# Shaping a nanobody against the RanBD1 domain of RanBP2

The target is the RanBD1 domain of the human E3 SUMO-protein ligase RanBP2: HFEPVVQMPEKVELVTGEEDEKVLYSQRVKLFRFDAEVSQWKERGLGNLKILKNEVNGKLRMLMRREQVLKVCANHWITTTMNLKPLSGSDRAWMWLASDFSDGDAKLEQLAAKFKTPELAEEFKQKFEECQRLLLD

The starting binder is a nanobody (VHH): QLQLVESGGGLVQPGGSLRLSCEASGFTFSISFMGWYRQAPGKQRELVAYIFLEGAAIYADSVKGRFTISRDNAKNTVYLQMNSLRPEDTAIYYCAKFGISLESGNNAYWGKGTPVTVSS

Predicted starting complex, target first:
Amino acid sequence: HFEPVVQMPEKVELVTGEEDEKVLYSQRVKLFRFDAEVSQWKERGLGNLKILKNEVNGKLRMLMRREQVLKVCANHWITTTMNLKPLSGSDRAWMWLASDFSDGDAKLEQLAAKFKTPELAEEFKQKFEECQRLLLD
Amino acid sequence: QLQLVESGGGLVQPGGSLRLSCEASGFTFSISFMGWYRQAPGKQRELVAYIFLEGAAIYADSVKGRFTISRDNAKNTVYLQMNSLRPEDTAIYYCAKFGISLESGNNAYWGKGTPVTVSS
Repeated sequence: HFEPVVQMPEKVELVTGEEDEKVLYSQRVKLFRFDAEVSQWKERGLGNLKILKNEVNGKLRMLMRREQVLKVCANHWITTTMNLKPLSGSDRAWMWLASDFSDGDAKLEQLAAKFKTPELAEEFKQKFEECQRLLLD
Repeated sequence: QLQLVESGGGLVQPGGSLRLSCEASGFTFSISFMGWYRQAPGKQRELVAYIFLEGAAIYADSVKGRFTISRDNAKNTVYLQMNSLRPEDTAIYYCAKFGISLESGNNAYWGKGTPVTVSS
């Protein structure tokens, strides 16, 4: 006696709410974060960077987990004002500014992803811009 | 050749204001991260303010609400507006340009600095 308390749906976990999200893009990348305190790019993880669409509300986010330990290392919305910028000296990397939740509270982060090839980087750019157009609908 | 030329430092009373300027040359300013750092005697150099390419900024807790960083890409210049100055703001202020390469061999390039003294 008795029945357990009904478990509330977890709606702020930021881990994956896969029930309501469709994977629109997934690609293995090396993710970096710029650490202004020490003026250095820091590697944040290696794994699949995903673009997820919430089928209920239409919102799009980027989510990435480190592939070895599955810790979230990128988690933020895609907005129409975000811009992918090239990095000097690379033909296979993009950088962008985001309000990232991967560590809990939102923090403004300068992020960069390095792709294995220039073609993979271009595919990401094309998909990202397609997603931005979806948000304008 | 890469140059960062700071100006606008000087002696000011507590509560006063100064505007620092950093004129850049020798690199593509519009795609470079820019920041202001400071170093007081006997202390490590510390971040004051940092401005992203999109214009958003990060500030040290000790200067939030008093200092404003901005950039003017047409003039290749980054600014630091310093208001409500305090004696603890006394330091040499350095403009810094950061590489955007993910390979860690790109070190920050620093100007020679401009001294700021806030006398009580």

The site lies mostly on the target's β-strands, where Phe32, Phe34, Trp41, Met95 and Leu97 offer a hydrophobic surface beside polar Ser39, Gln40 and Gln110. Target loops around Ala36 and from Asn83 to Gly89 complete it, while Lys85 and Lys114 supply positive charge.

All the structures and binding effects described here are computed, not measured. Each step modifies the best design so far, and residues are numbered sequentially along each chain rather than by an antibody scheme.

## Step 1: Ala108→Pro

Binder Ala108, in CDR3, only grazes target Ser39. Proline here is predicted to leave the binder about equally potent, so the starting design stays. The ring settles more fully against Ser39, apparently for little return.

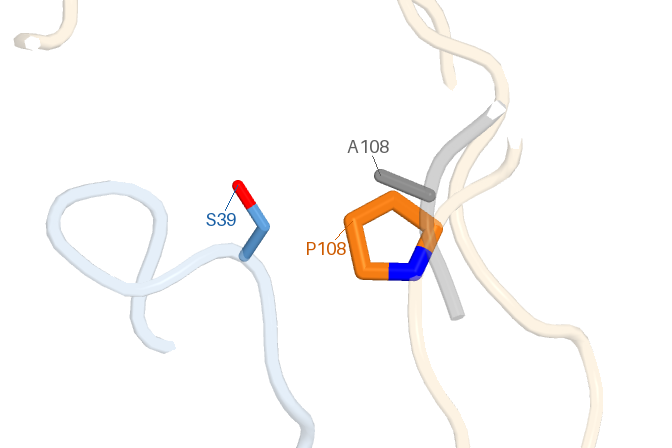
Ala108→Pro beside target Ser39, with the old side chain gray, the new one orange and the target blue. Dashes in these pictures mark polar contacts in a single prediction; only those that persist from model to model count as bonds in the text.

## Step 2: Phe33→Met

Phe33 in CDR1 rests against target Phe34, Trp41, Met95 and Gln110. Once it becomes methionine, the binder is expected to grip about as tightly, and phenylalanine stays. Met33 keeps all those partners except Met95, while binder Asn106 gains hydrogen bonds to the target backbone at Val38 and Ser39. A flexible hydrophobic chain seems able to stand in for the ring.

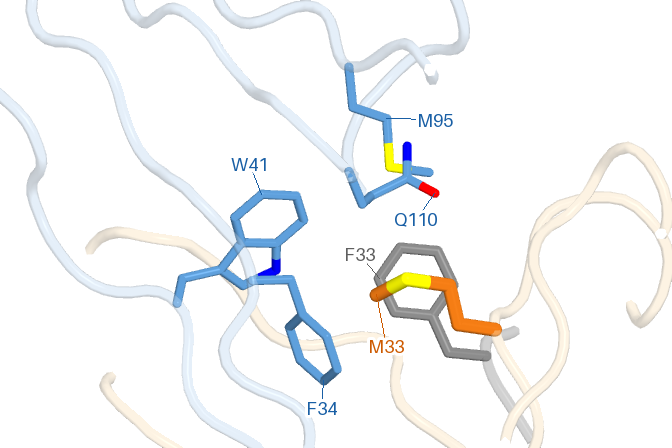
Phe33→Met with target Phe34, Trp41, Met95 and Gln110.

## Step 3: Phe52→Pro

Phe52 in CDR2 lies against target Leu97, Leu108 and Gln110. The predicted outcome of proline is a loss of affinity, and it is dropped. The binder can no longer be placed reliably, so its contacts are unknown. Proline probably sacrifices hydrophobic coverage and may also distort the CDR2 backbone.

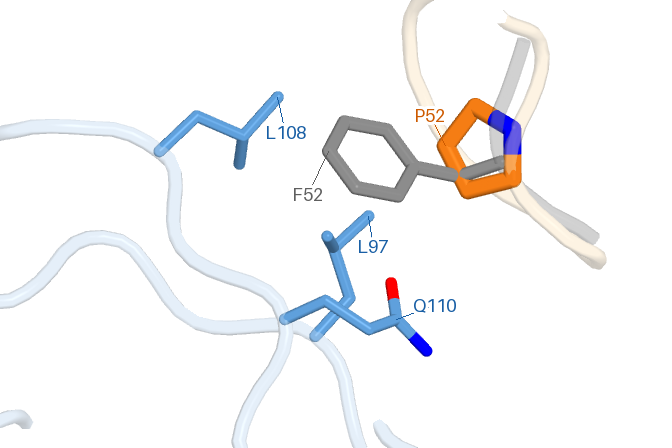
Phe52→Pro with target Leu97, Leu108 and Gln110.

## Step 4: Gly105→Pro and Ala108→Pro

In CDR3, Gly105 has no persistent target contact and Ala108 brushes target Ser39. Modelling both as proline suggests essentially unchanged binding, and neither is kept. The prolines engage the target no more than their predecessors. Binder Ile100 gains target Trp41, but binder Phe33 loses Phe34 and Trp41, and binder Glu54 leaves Leu97, so the packing seems merely redistributed.

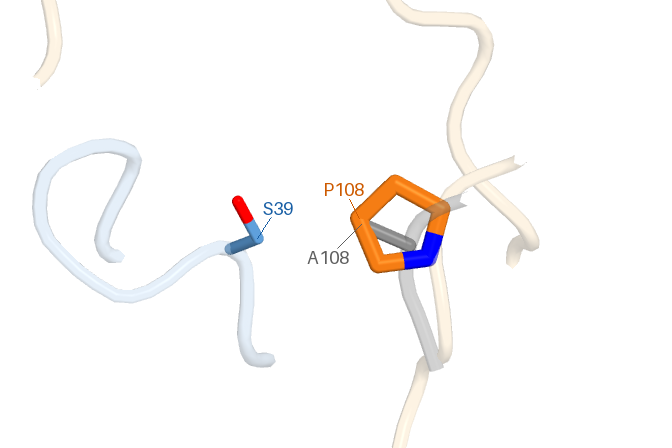
Ala108→Pro with target Ser39.

## Step 5: Ser101→Met

Ser101 in CDR3 just reaches target Trp41. Methionine may, by prediction, leave binding potency where it is, and serine stays. Met101 only skims target Gly89, so its extra length probably buries little surface. Changes elsewhere, including a salt bridge from binder Glu103 to target Lys30, bring no evident net benefit.

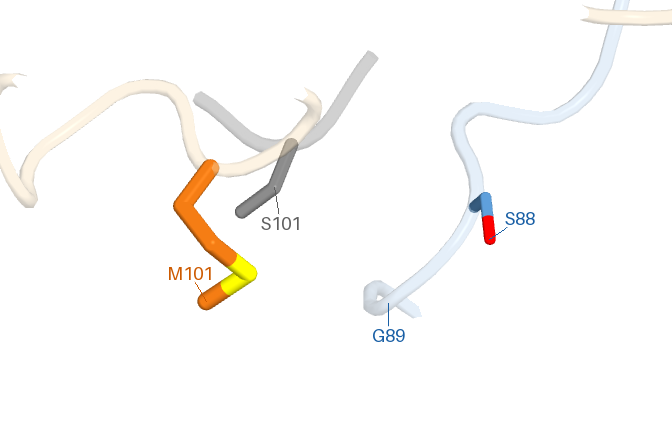
Ser101→Met with target Ser88 and Gly89.

## Step 6: Glu103→Ser

Glu103 in CDR3 forms a salt bridge with target Lys114. With serine in its place, the modelled grip is about the same, and glutamate stays. Ser103 finds no lasting partner, while binder Asn106 gains a hydrogen bond to the backbone of target Gln40. Either that compensates, or the bridge is worth little, as is common when water competes for the charges.

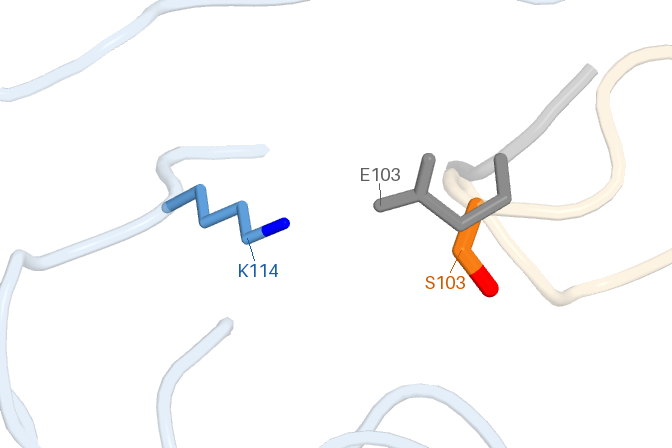
Glu103→Ser with target Lys114.

## Step 7: Ile31→Asp and Phe98→Ala

Ile31 in CDR1 makes no consistent contact, whereas Phe98 in CDR3 presses on target Phe34 and Ser39. The predicted outcome is a large gain of affinity, and this becomes the best design so far.

Asp31 grazes target Ser88, and Ala98 still meets Phe34. Binder Tyr50 takes over from Tyr37 in hydrogen bonding to target Ser39, and binder Phe52 trades target Leu108 for Phe34. Removing the ring may let CDR2 seat more closely, and a polar residue may suit position 31, but the pair cannot tell us which matters.

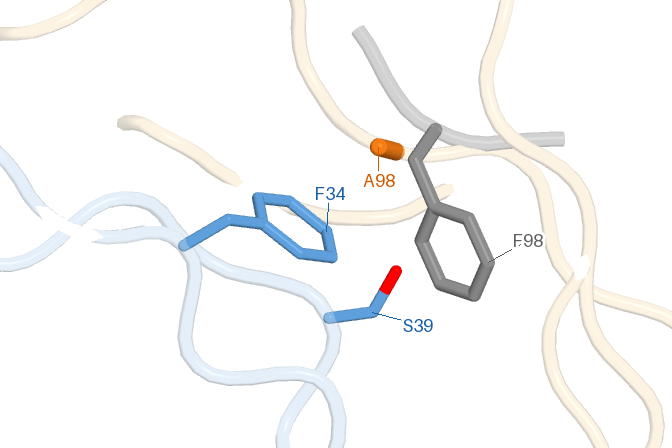
Phe98→Ala with target Phe34 and Ser39.

## Step 8: Glu103→Asp

Binder Glu103 still pairs with target Lys114. Calculations on the shorter aspartate suggest unchanged binding, so it is not adopted. The salt bridge survives, and binder Glu54 exchanges its hydrogen bond to target Asn83 for contact with Leu97. As with serine, position 103 appears tolerant.

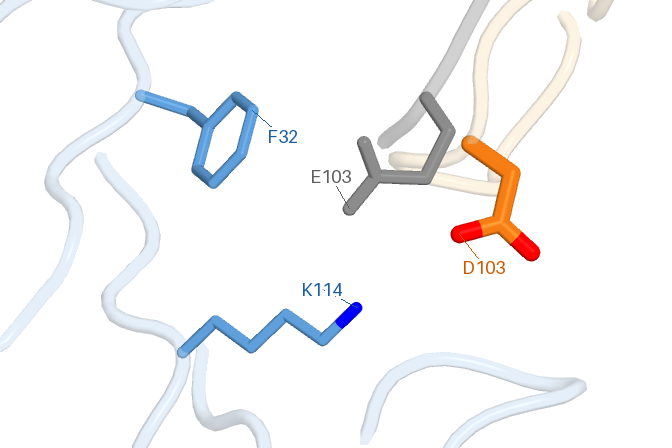
Glu103→Asp with target Phe32 and Lys114.

## Step 9: Glu54→Gln and Glu103→Ser

In the best design so far, Glu54 of CDR2 hydrogen bonds to target Asn83 and forms a salt bridge with Lys85, while binder Glu103 pairs with target Lys114. The substitutions are predicted to render the binder less potent and are dropped. Gln54 only brushes target Thr81, Asn83 and Lys85, and Ser103 disengages. Since Ser103 is tolerated in step 6, the lost charge at 54 is the likelier cause, although the background differs.

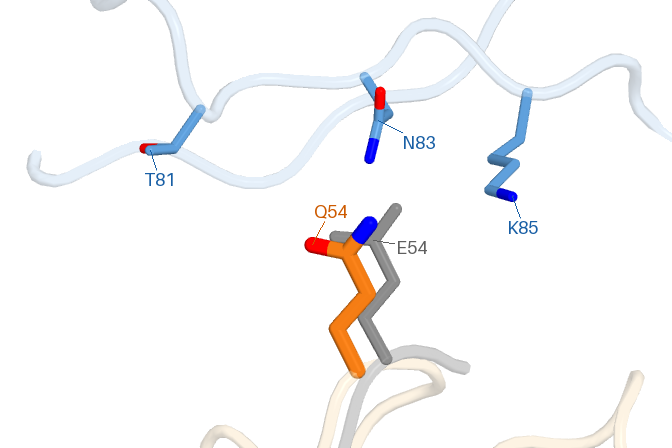
Glu54→Gln with target Thr81, Asn83 and Lys85.

## Step 10: Ala108→Pro

Binder Ala108 now lightly touches target Val38 and Ser39. Once proline is introduced, the binder is expected to grip more tightly, and the substitution is carried forward. Pro108 nestles against target Ser39 and Gln40, and binder Asn107 gains a hydrogen bond to Gln40. The contrast with steps 1 and 4 suggests that proline helps only in the arrangement that comes with Asp31 and Ala98.

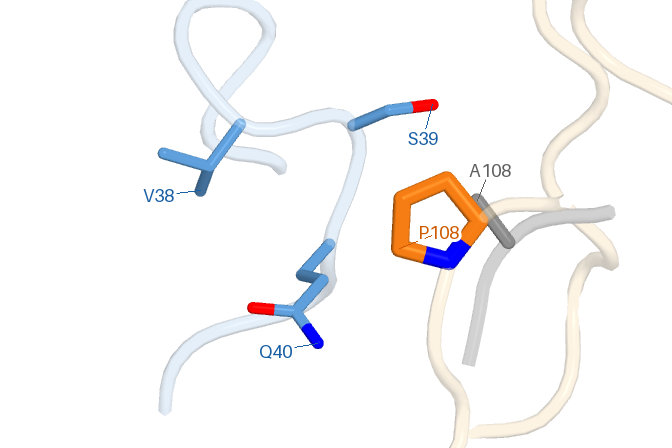
Ala108→Pro with target Val38, Ser39 and Gln40.

## Step 11: Phe33→Tyr and Ile100→Trp

Binder Phe33 contacts target Phe34, Trp41, Met95 and Gln110, and Ile100 in CDR3 leans on target Ser88. The prediction is a large loss of affinity, so neither change is kept.

Tyr33 hydrogen bonds to Gln110 but leaves Phe34 and Trp41, while Trp100 still reaches only Ser88. Binder Tyr50 also loses target Ser39, and binder Phe52 loses Phe34. Added bulk or polarity probably unsettles the aromatic centre of the interface, though neither substitution can be singled out.

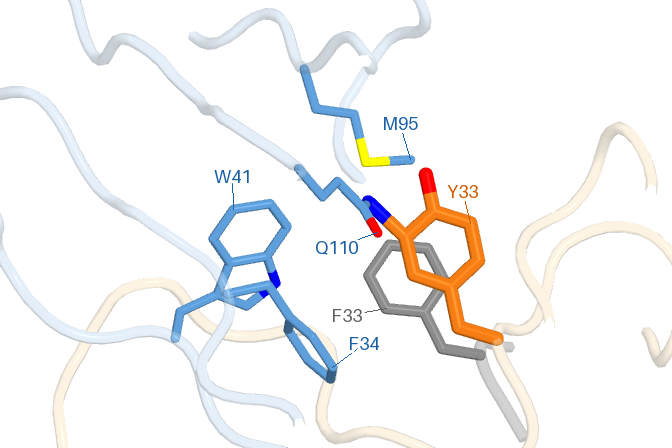
Phe33→Tyr with target Phe34, Trp41, Met95 and Gln110.

## Step 12: Leu102→Val

Leu102 in CDR3 sits among target Phe32, Trp41, Leu87 and Ala112. Modelling valine suggests slightly better binding, and it joins the best design so far. Val102 keeps only Phe32 and Trp41, but the backbones of binder Gly99 and Ile100 now hydrogen bond to the target's Ser39 backbone and to Trp41, respectively. Binder Ser101 takes up Leu87. The shorter side chain may let the loop lie closer.

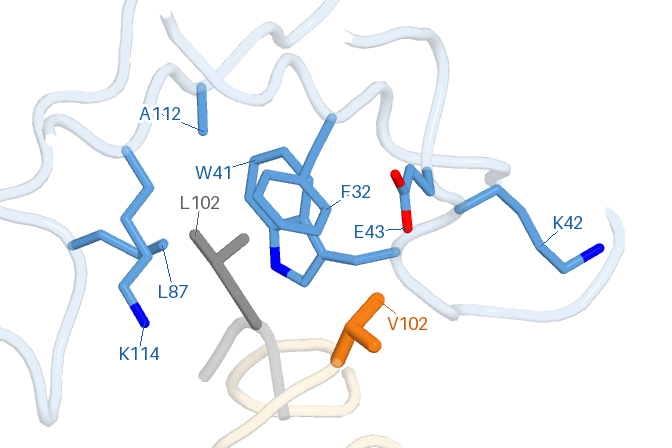
Leu102→Val with target Phe32, Trp41, Leu87, Ala112 and their neighbours.

## Step 13: Glu54→Tyr

Binder Glu54 holds target Asn83 by a hydrogen bond and Lys85 by a salt bridge. Tyrosine is predicted to make the binder less potent and is set aside. Tyr54 simply rests on Asn83, and the backbone hydrogen bonds of binder Gly99 and Ile100 disappear. Binder Asp31 picks up a salt bridge to Lys85, apparently without making up the difference. Like Gln54, this points to a preference for an acid here.

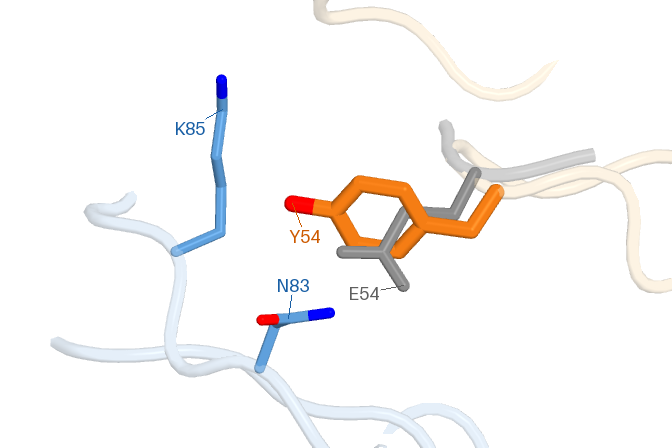
Glu54→Tyr with target Asn83 and Lys85.

## Step 14: Ala56→Ile and Asn106→His

Ala56 in CDR2 skims target Leu97 and Leu108. Asn106 in CDR3 lies along target Gln40 and Trp41, hydrogen bonding to both. With the two substitutions made, the computed grip is far looser, and both are dropped.

Ile56 contacts Leu97, but His106 retains only its backbone hydrogen bond to Gln40. As in step 11, binder Tyr50 and Phe52 lose target Ser39 and Phe34, respectively. Histidine may fit the strand poorly, isoleucine may wedge CDR2 away, or both.

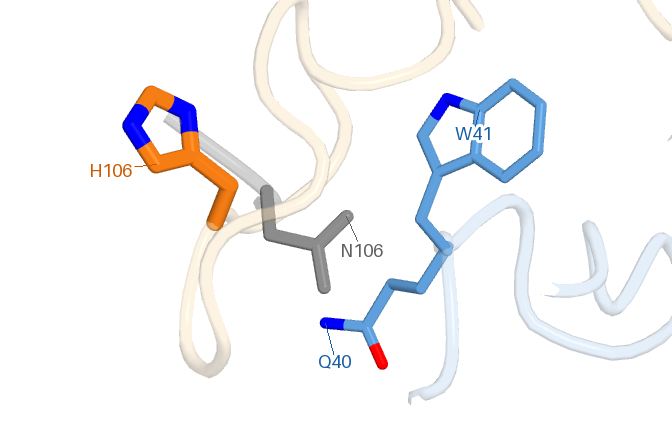
Asn106→His with target Gln40 and Trp41.

## Step 15: Ile100→Tyr

Binder Ile100 touches target Ser88 and hydrogen bonds through its backbone to Trp41. The predicted outcome is a loss of affinity, and isoleucine stays. Tyr100 keeps Ser88 but loses that bond, and binder Ser101 comes off target Leu87. A large ring seems to displace the loop, which would also fit Trp100 in step 11.

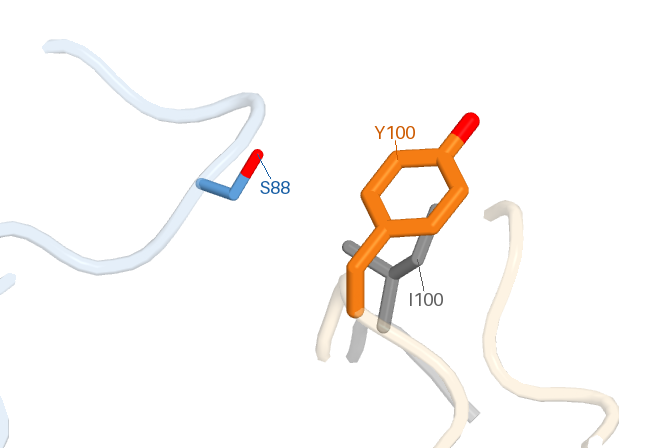
Ile100→Tyr with target Ser88.

## Step 16: Ser104→Gly

Ser104 in CDR3 makes glancing contact with target Ser88 and Gly89. The calculation for glycine suggests poorer binding, so serine stays. Gly104 has no stable contact, and binder Gly99 and Ile100 lose their backbone hydrogen bonds to the target. Serine's own contacts hardly explain this; glycine may make the loop too flexible.

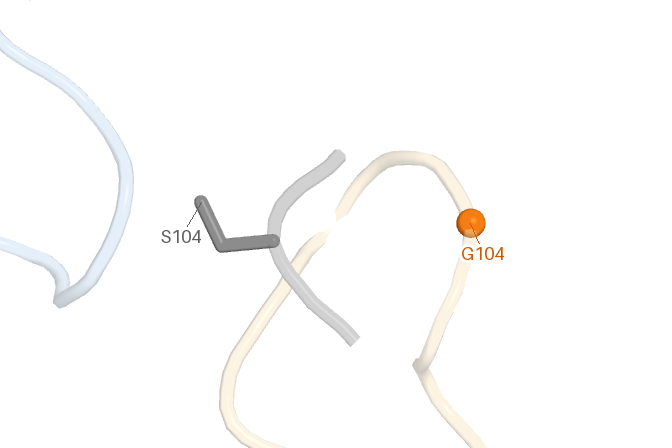
Ser104→Gly, with the old binder laid onto the new pose and no target residue near enough to draw.

## Step 17: Asp31→Thr

Binder Asp31 sits at the fringe of target Ser88. Threonine is predicted to leave the binder about equally potent, and aspartate stays. Thr31 has no regular partner. The charge therefore looks dispensable, which points toward Ala98 in step 7, although removing Ile31 could also have contributed.

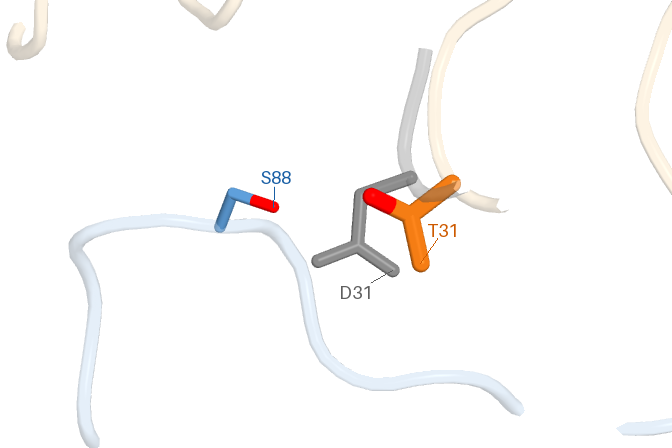
Asp31→Thr with target Ser88.

## Step 18: Ala98→Trp

Binder Ala98 sits against target Phe34. Once it becomes tryptophan, the binder is expected to grip far more loosely, and alanine stays. No dependable model of the complex emerges, so there are no contacts to inspect. Crowding is a plausible reason, consistent with the gain that accompanies removal of Phe98.

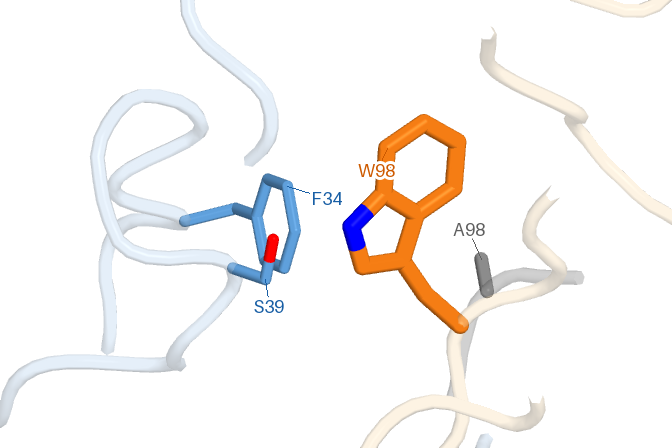
Ala98→Trp with target Phe34 and Ser39, the old binder laid onto the new pose.

## The best design overall

The design from step 12 ranks highest, combining Ile31→Asp, Phe98→Ala, Leu102→Val and Ala108→Pro. Its predicted binding is far better than that of the start, and its interface is modelled with confidence.

Its sequence is: QLQLVESGGGLVQPGGSLRLSCEASGFTFSDSFMGWYRQAPGKQRELVAYIFLEGAAIYADSVKGRFTISRDNAKNTVYLQMNSLRPEDTAIYYCAKAGISVESGNNPYWGKGTPVTVSS

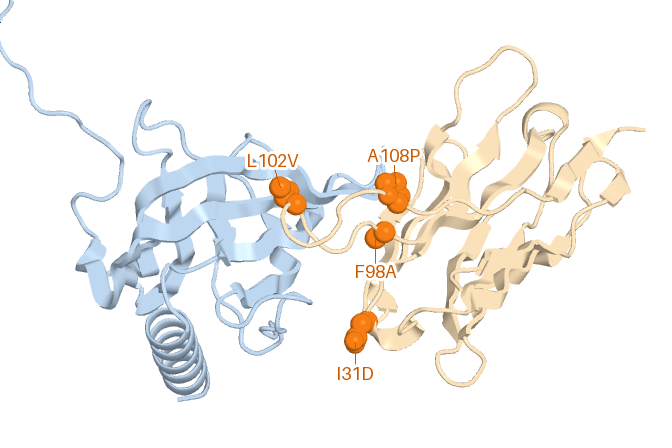
The whole final complex, with the target pale blue, the binder pale orange and the side chains that differ from the start as orange spheres.

## What this target wants from a binder

The predictions favor hydrophobic side chains at binder positions 33 and 52, covering the target surface around Phe34, Trp41, Met95 and Leu97. Phenylalanine serves at both, and methionine is tolerated at 33. A small residue at 98 appears to leave room for binder Tyr50 to reach target Ser39 and for binder Phe52 to reach Phe34.

Along the target strand from Ser39 to Trp41, they favor a close-fitting CDR3, with isoleucine at 100, valine by a slight margin at 102, serine rather than glycine at 104 and, alongside Asp31 and Ala98, proline at 108. Binder Asn106 hydrogen bonds to this strand and looks worth keeping, although it is never changed alone.

Among the charges, the models support glutamate at binder position 54, facing target Asn83 and Lys85, whereas the acids at 31 and 103 appear replaceable. They argue against proline at 52, large aromatic rings at 98 or 100, and the pairings of Tyr33 with Trp100 and Ile56 with His106.